# Substitutions in a minibinder against kinesin light chain

The binder covers a mostly helical face of a kinesin light chain from Rotaria sp. Silwood2. Aliphatic and aromatic side chains fill the middle of this surface, with charged groups along its rim.

Target sequence: MGADKLVETLNVFQQAVDMLERFPNHDDLGYYISYMGTVKDKMGHYDEALHLYQRAKEAKRAAGISDDHPDMAKSTRDIAYVYMKQARWDEAFNALQEVKNIQERILLPTHPDFARTLFTIGVVVRSQGHYDQAIEYMDRT

Starting binder: SEEERRELEREIADNIRLIPANMRAIEALLAEDDDDDSEELSRRIERLKEALERLAELLERRQ

Computed backbone of the complex, before any changes:
Amino acid sequence: MGADKLVETLNVFQQAVDMLERFPNHDDLGYYISYMGTVKDKMGHYDEALHLYQRAKEAKRAAGISDDHPDMAKSTRDIAYVYMKQARWDEAFNALQEVKNIQERILLPTHPDFARTLFTIGVVVRSQGHYDQAIEYMDRT
Amino acid sequence: SEEERRELEREIADNIRLIPANMRAIEALLAEDDDDDSEELSRRIERLKEALERLAELLERRQ
């Protein structure tokens, strides 16, 4: 993906959000903000991406999305992935534990998303130097 | 006329629906990290721009 295309996408997404906010039915604002977070993440603008993803979570809460909703877990997972790209392993671990806790309450134990979360925690824990613990997480997938 | 106003509101609603649909499609393409999707990405960006431009025009007519 070229940098020019990412800038163009960000500009048009901002225009779209500004337009949609002018209408009464904007319960989906959090999703649109998260889309801008994804563009910033692809641009390597990690602090801005984190800010947008956190704003997205706040907007989703304001629209009545519970903290146990899969869409809230996705926002937290997006934050964790950015922390991993920044090598902020402790923050990534804490975010992924929150995702894991949500998934345990709403997904079947065999759901592939749960296995993916466990594997991702293993990657983070290995990067923290806890190799035996990382193997344990990855063997559960 | 009332028919003209109903048609204006219908077109506004149509373009409002197109905006998030194209945003979702673009986000999904970016998340895949697949360079082979460049043509589809460009097409979706253009469709989003067109919907925004049309909506702005329609809102001016509504005034």

The 63-residue binder has two helices joined by a loop. Its first helix lies against target F13, F23, Y32 and Y35, while its second runs from target K5 past V12 and M19 to F23.

All structures and effects here are computed, not measured, and each effect comes from comparing how predicted interfaces score. Each variant is built on the best design so far, the incumbent, and judged against it. Substitutions are always in the binder and come in pairs, so neither can be judged alone.

## I26V and E27W

Problem: What follows from I26V and E27W, neighbours in the first helix?

Solution: The pair is predicted to be tolerated, and the starting design remains the incumbent. V26 still touches target F13. W27 lies against target Y35 and T38 as glutamate did, but without the hydrogen bond to T38. Binder M23 and R24 lose Y35, while binder L30 gains target T9 and loses a backbone hydrogen bond to K42. The indole's broad surface may offset these losses.

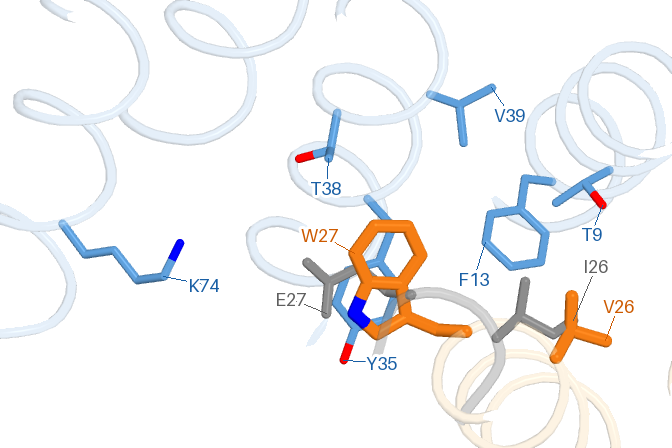
I26V and E27W near target F13, Y35 and T38, with old side chains gray, new ones orange and target residues blue. Here and below, any dashes link polar atoms that lie close in one sampled model; the text follows the consensus of the predictions, so the two can differ.

## I16N and D33P

Problem: How does the binder fare with I16N in the first helix and D33P in the loop?

Solution: It is predicted to bind much more weakly. I16 rested on target F23, whereas N16 only grazes target L20, and proline cannot keep D33's salt bridge to target K42. Binder E27 also loses its hydrogen bond to target T38. A polar amide probably suits this hydrophobic patch poorly, though the loop change may contribute.

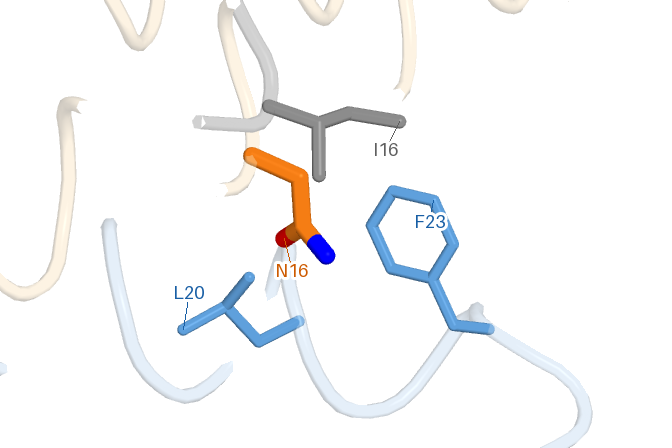
I16N beside target L20 and F23.

## P20W and L30R

Problem: What do P20W and L30R do in the first helix?

Solution: The variant ranks far worse, and the binder docks differently. P20 sat against target Y32, but W20 meets V12. L30 touched target M1, but R30 ends up at target F23, close to the like charge of R22. The added bulk or charge may not fit the original arrangement.

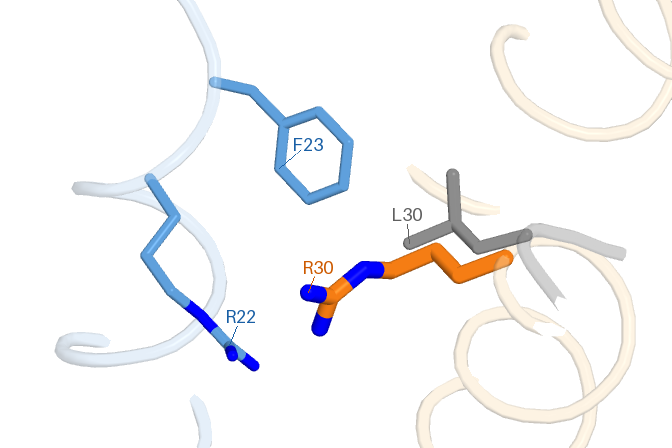
L30R near target R22 and F23, with the old binder superimposed on the new pose.

## P20T and I45F

Problem: What comes of P20T with I45F, one in each helix?

Solution: Computed binding goes down. T20 keeps proline's contact with target Y32 and adds a hydrogen bond to it. F45 trades isoleucine's contact with target K5 for T9 and V12, retaining E8. However, binder I19 loses target A16 and L20, and binder S42 loses its hydrogen bond to K5. The larger ring may disturb how the helices sit.

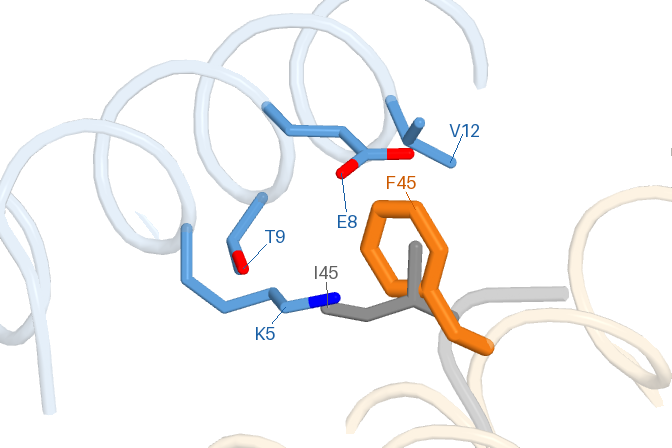
I45F among target K5, E8, T9 and V12.

## D33E and L52E

Problem: How does the design respond to D33E in the loop and L52E in the second helix?

Solution: It ranks about the same, and the incumbent stays. E33 hardly reaches target K42, with which aspartate formed a salt bridge. E52 keeps leucine's contacts with target Q15, A16 and M19 and adds V12. Glutamate's methylene groups can plausibly stand in for part of a leucine, and the loop's salt bridge seems dispensable.

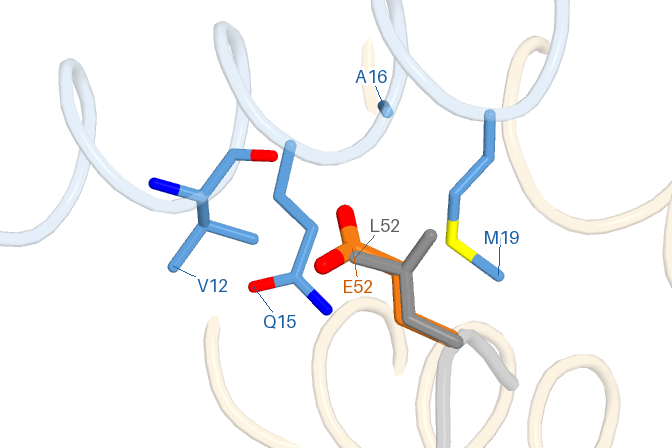
L52E with target V12, Q15, A16 and M19.

## R24L and D35M

Problem: What is the effect of R24L in the first helix and D35M in the loop?

Solution: Computed binding is essentially unchanged, so neither is kept. L24 leans on target Y35 as arginine did. M35 replaces aspartate's hydrogen bond to the backbone of target M1 with a nonpolar contact to the same residue. Neither position appears to need its charge.

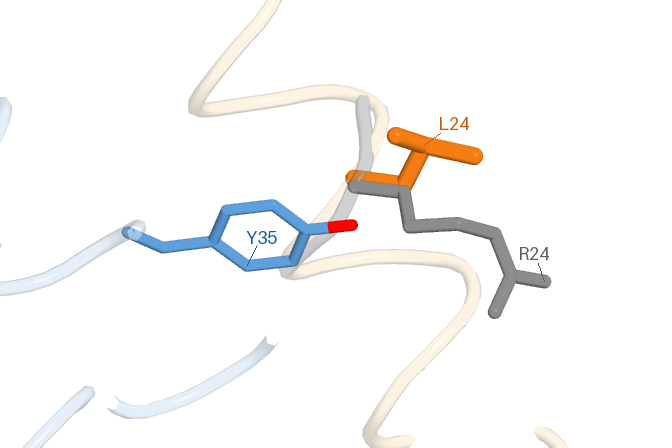
R24L next to target Y35.

## L52F and A56I

Problem: What happens with L52F and A56I, a turn apart in the second helix?

Solution: The pair is predicted to be severely damaging. F52 keeps target Q15 and A16 but exchanges M19 for V12, and I56 skims M19 just as alanine did. Farther away, binder E27 loses target T38 and binder I45 loses K5. Two enlarged side chains so close together may push the binder out of position.

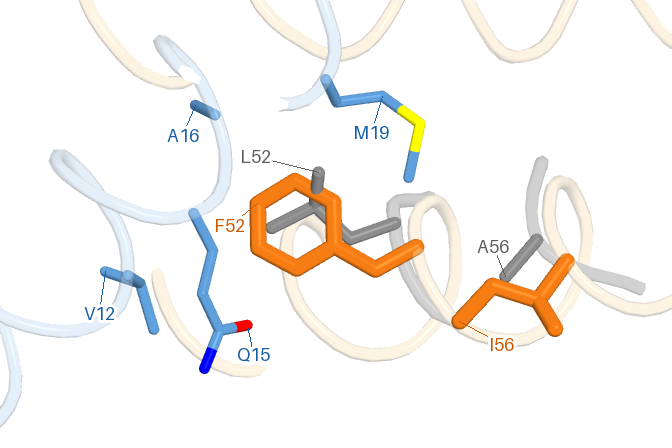
L52F and A56I facing target V12, Q15, A16 and M19.

## E27H and S42D

Problem: What results from E27H in the first helix and S42D in the second?

Solution: The variant is predicted to bind more tightly and becomes the incumbent. H27 preserves glutamate's contacts with target Y35 and T38, including the hydrogen bond to T38. D42 turns serine's hydrogen bond with target K5 into a salt bridge. The charge pairing, the histidine ring beside a tyrosine, or both could explain the gain.

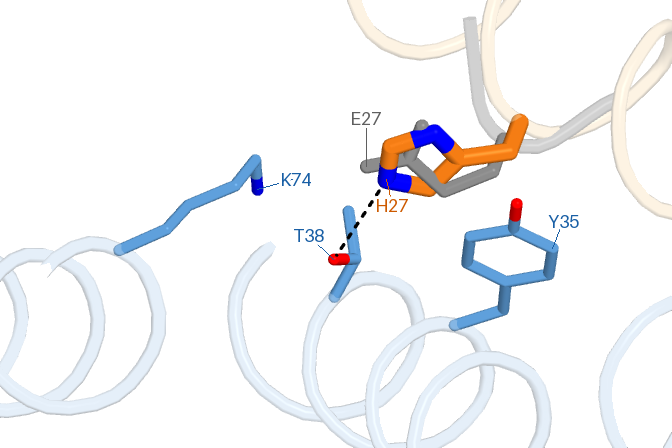
E27H with target Y35, T38 and K74.

## D35V and L52M

Problem: Where do D35V in the loop and L52M in the second helix leave the design?

Solution: They are predicted to be tolerated, without displacing the incumbent. D35 now only brushes target M1, so little is lost when valine makes no lasting contact. M52 covers target Q15, A16 and M19 like leucine, as befits a flexible hydrophobic residue of similar size.

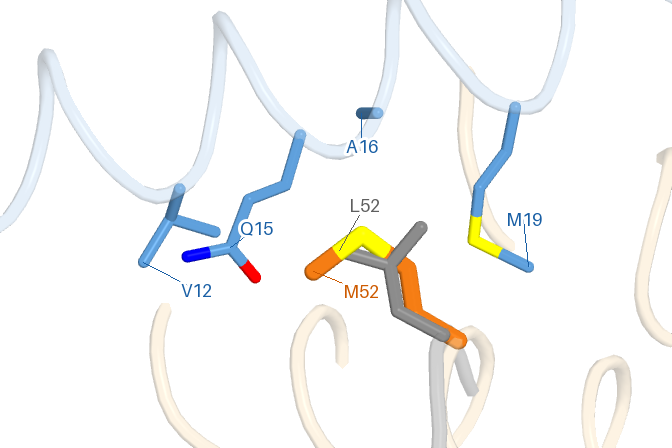
L52M against target V12, Q15, A16 and M19.

## I16T and I45W

Problem: What do I16T in the first helix and I45W in the second bring?

Solution: The variant is inferior by the score. T16 gives up isoleucine's packing on target F23 and only skirts it and L20. W45 retains target K5 and E8 and adds a hydrogen bond to T9, while binder K49 shifts its packing from E8 to V12. Both substitutions echo earlier setbacks, with a polar residue at 16 and an aromatic one at 45, so either could be responsible.

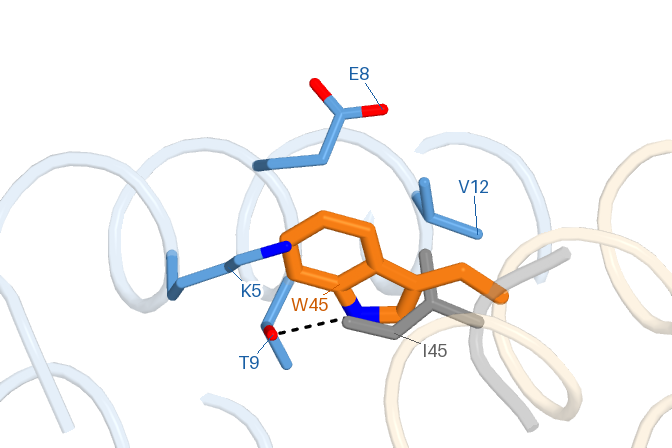
I45W amid target K5, E8, T9 and V12.

## I12D and H27N

Problem: How do I12D and H27N, both in the first helix, affect the design?

Solution: It ranks worse. I12 made glancing contact with target F23, and aspartate makes no steady contact at all. N27 holds target Y35 but loses histidine's packing and hydrogen bond with T38. Since W27 was tolerated without that bond, the lost packing or the new charge at 12 is the likelier cause.

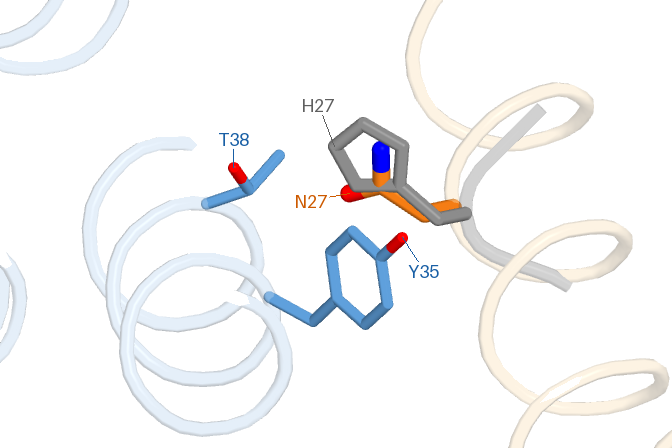
H27N by target Y35 and T38.

## I12T and M23F

Problem: What is the result of I12T with M23F in the first helix?

Solution: Computed binding goes down sharply. T12 meets target F23 more fully than isoleucine did, and the binder's new phenylalanine keeps methionine's partners, target F13, A16, Y32 and Y35. Yet binder I19, I45 and L55 lose target A16, K5 and F23, respectively. A rigid ring may fit this central pocket less well than flexible methionine, straining the interface elsewhere.

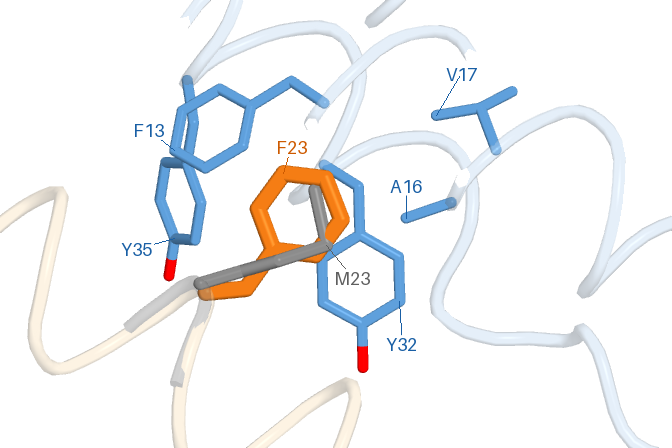
M23F surrounded by target F13, A16, V17, Y32 and Y35.

## I16L and L48R

Problem: What becomes of the binder with I16L in the first helix and L48R in the second?

Solution: It ranks far worse, and the prediction cannot place it reliably on the target. Previously I16 touched target F23, and L48 lay on target V12 and F13. No new contacts can be trusted. A charge forced onto that hydrophobic pair is the natural suspect, although the subtler I16L cannot be cleared.

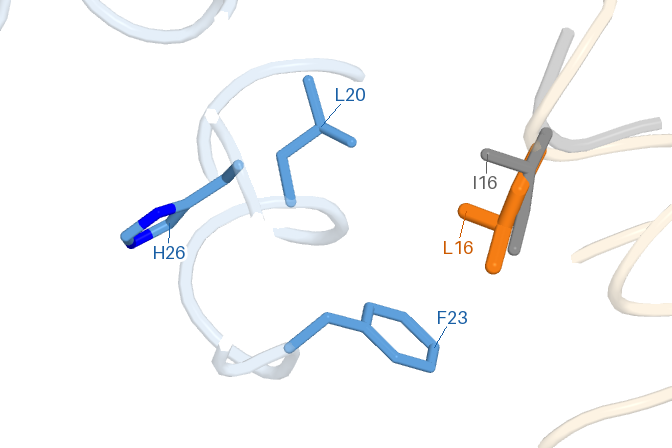
I16L near target L20, F23 and H26.

## H27V and D42E

Problem: How does the incumbent compare with a variant carrying H27V and D42E?

Solution: They rank about level, so the incumbent stands. V27 cannot make histidine's hydrogen bond, but it still touches target Y35 and T38 and adds F13. E42 maintains aspartate's salt bridge to target K5. Nonpolar contact seems sufficient at 27, and either acid appears to serve at 42.

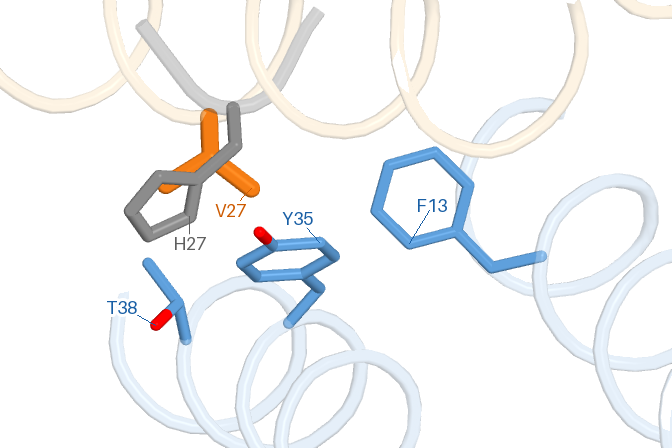
H27V alongside target F13, Y35 and T38.

## P20G and L30V

Problem: What is the outcome of P20G and L30V in the first helix?

Solution: The pair is predicted to be advantageous and is carried into a new incumbent. G20 has only a trace of proline's contact with target Y32. V30 keeps target M1 but drops leucine's packing and backbone hydrogen bond with K42. Binder I12 gains target F23, I16 gains L20, and D33 bonds to the backbone of M1, while binder I19 loses A16 and L20, and I45 loses K5. Smaller residues may let the helix settle differently, though these mixed changes do not clearly explain the gain.

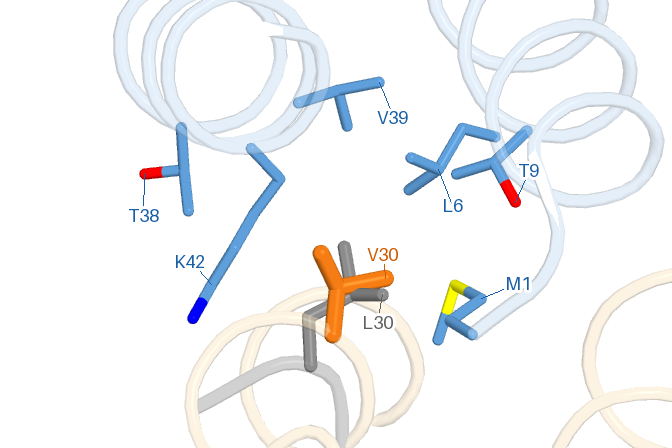
L30V near target M1, T38, V39 and K42.

## L55A and A56G

Problem: What follows from L55A and A56G, late in the second helix?

Solution: Computed binding holds steady, and the pair is not adopted. A55 still reaches leucine's partners, target M19 and F23, and G56 remains on the fringe of M19. Binder I19, L52 and L59 pick up target L20, M19 and R22, respectively, which may make up for the lost bulk.

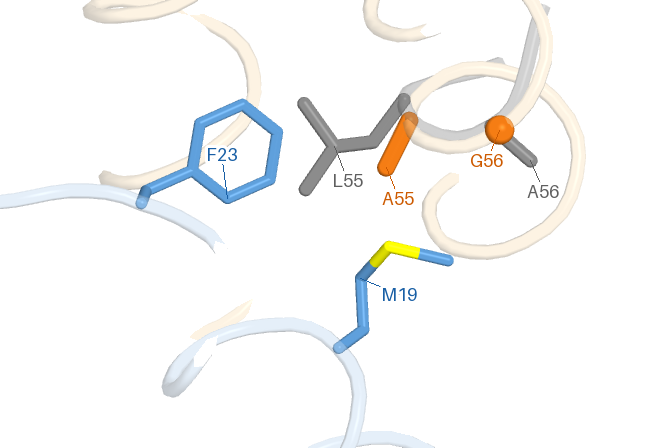
L55A and A56G opposite target M19 and F23.

## I26L and L41K

Problem: What do I26L in the first helix and L41K in the second change?

Solution: The variant is comparable by the score, and the incumbent is retained. L26 keeps isoleucine's contact with target F13 and adds T9. K41 lies along target M1 and K5 as leucine did, presumably using its hydrocarbon stem. Binder D42 comes near the like-charged target E8, which may cancel any benefit.

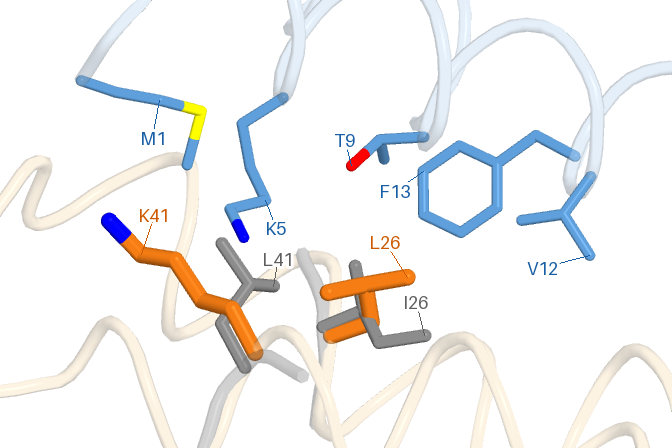
I26L and L41K with target M1, K5, T9, V12 and F13.

## What this target wants from a binder

The best design carries P20G, E27H, L30V and S42D. It ranks far better than the start, and its interface is predicted with confidence.

Final binder: SEEERRELEREIADNIRLIGANMRAIHALVAEDDDDDSEELDRRIERLKEALERLAELLERRQ

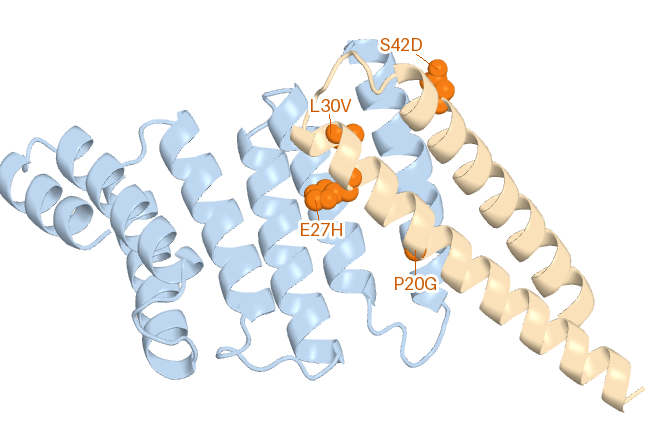
The final complex, with the target pale blue, the binder pale orange and side chains that differ from the start as orange spheres.

The predictions favor an aliphatic core: binder M23 among target F13, A16, Y32 and Y35, L48 on V12 and F13, and I12 and I16 at F23. At the rim, they favor an acid at binder 42 facing target K5, with K49 pairing with target E8. Position 27 does well with a side chain that covers both target Y35 and T38, as histidine, valine and tryptophan do. Small residues are favored together at binder 20 and 30, while 24, 26, 35, 41 and 55 accept the replacements tried.

Because substitutions came in pairs, the cautions are inferences. The predictions disfavor polar residues at binder 12 and 16, arginine at 30 or 48, and aromatic rings at 20, 23 and 45. Position 52 accepts methionine or glutamate, but phenylalanine there together with isoleucine at 56 is best avoided.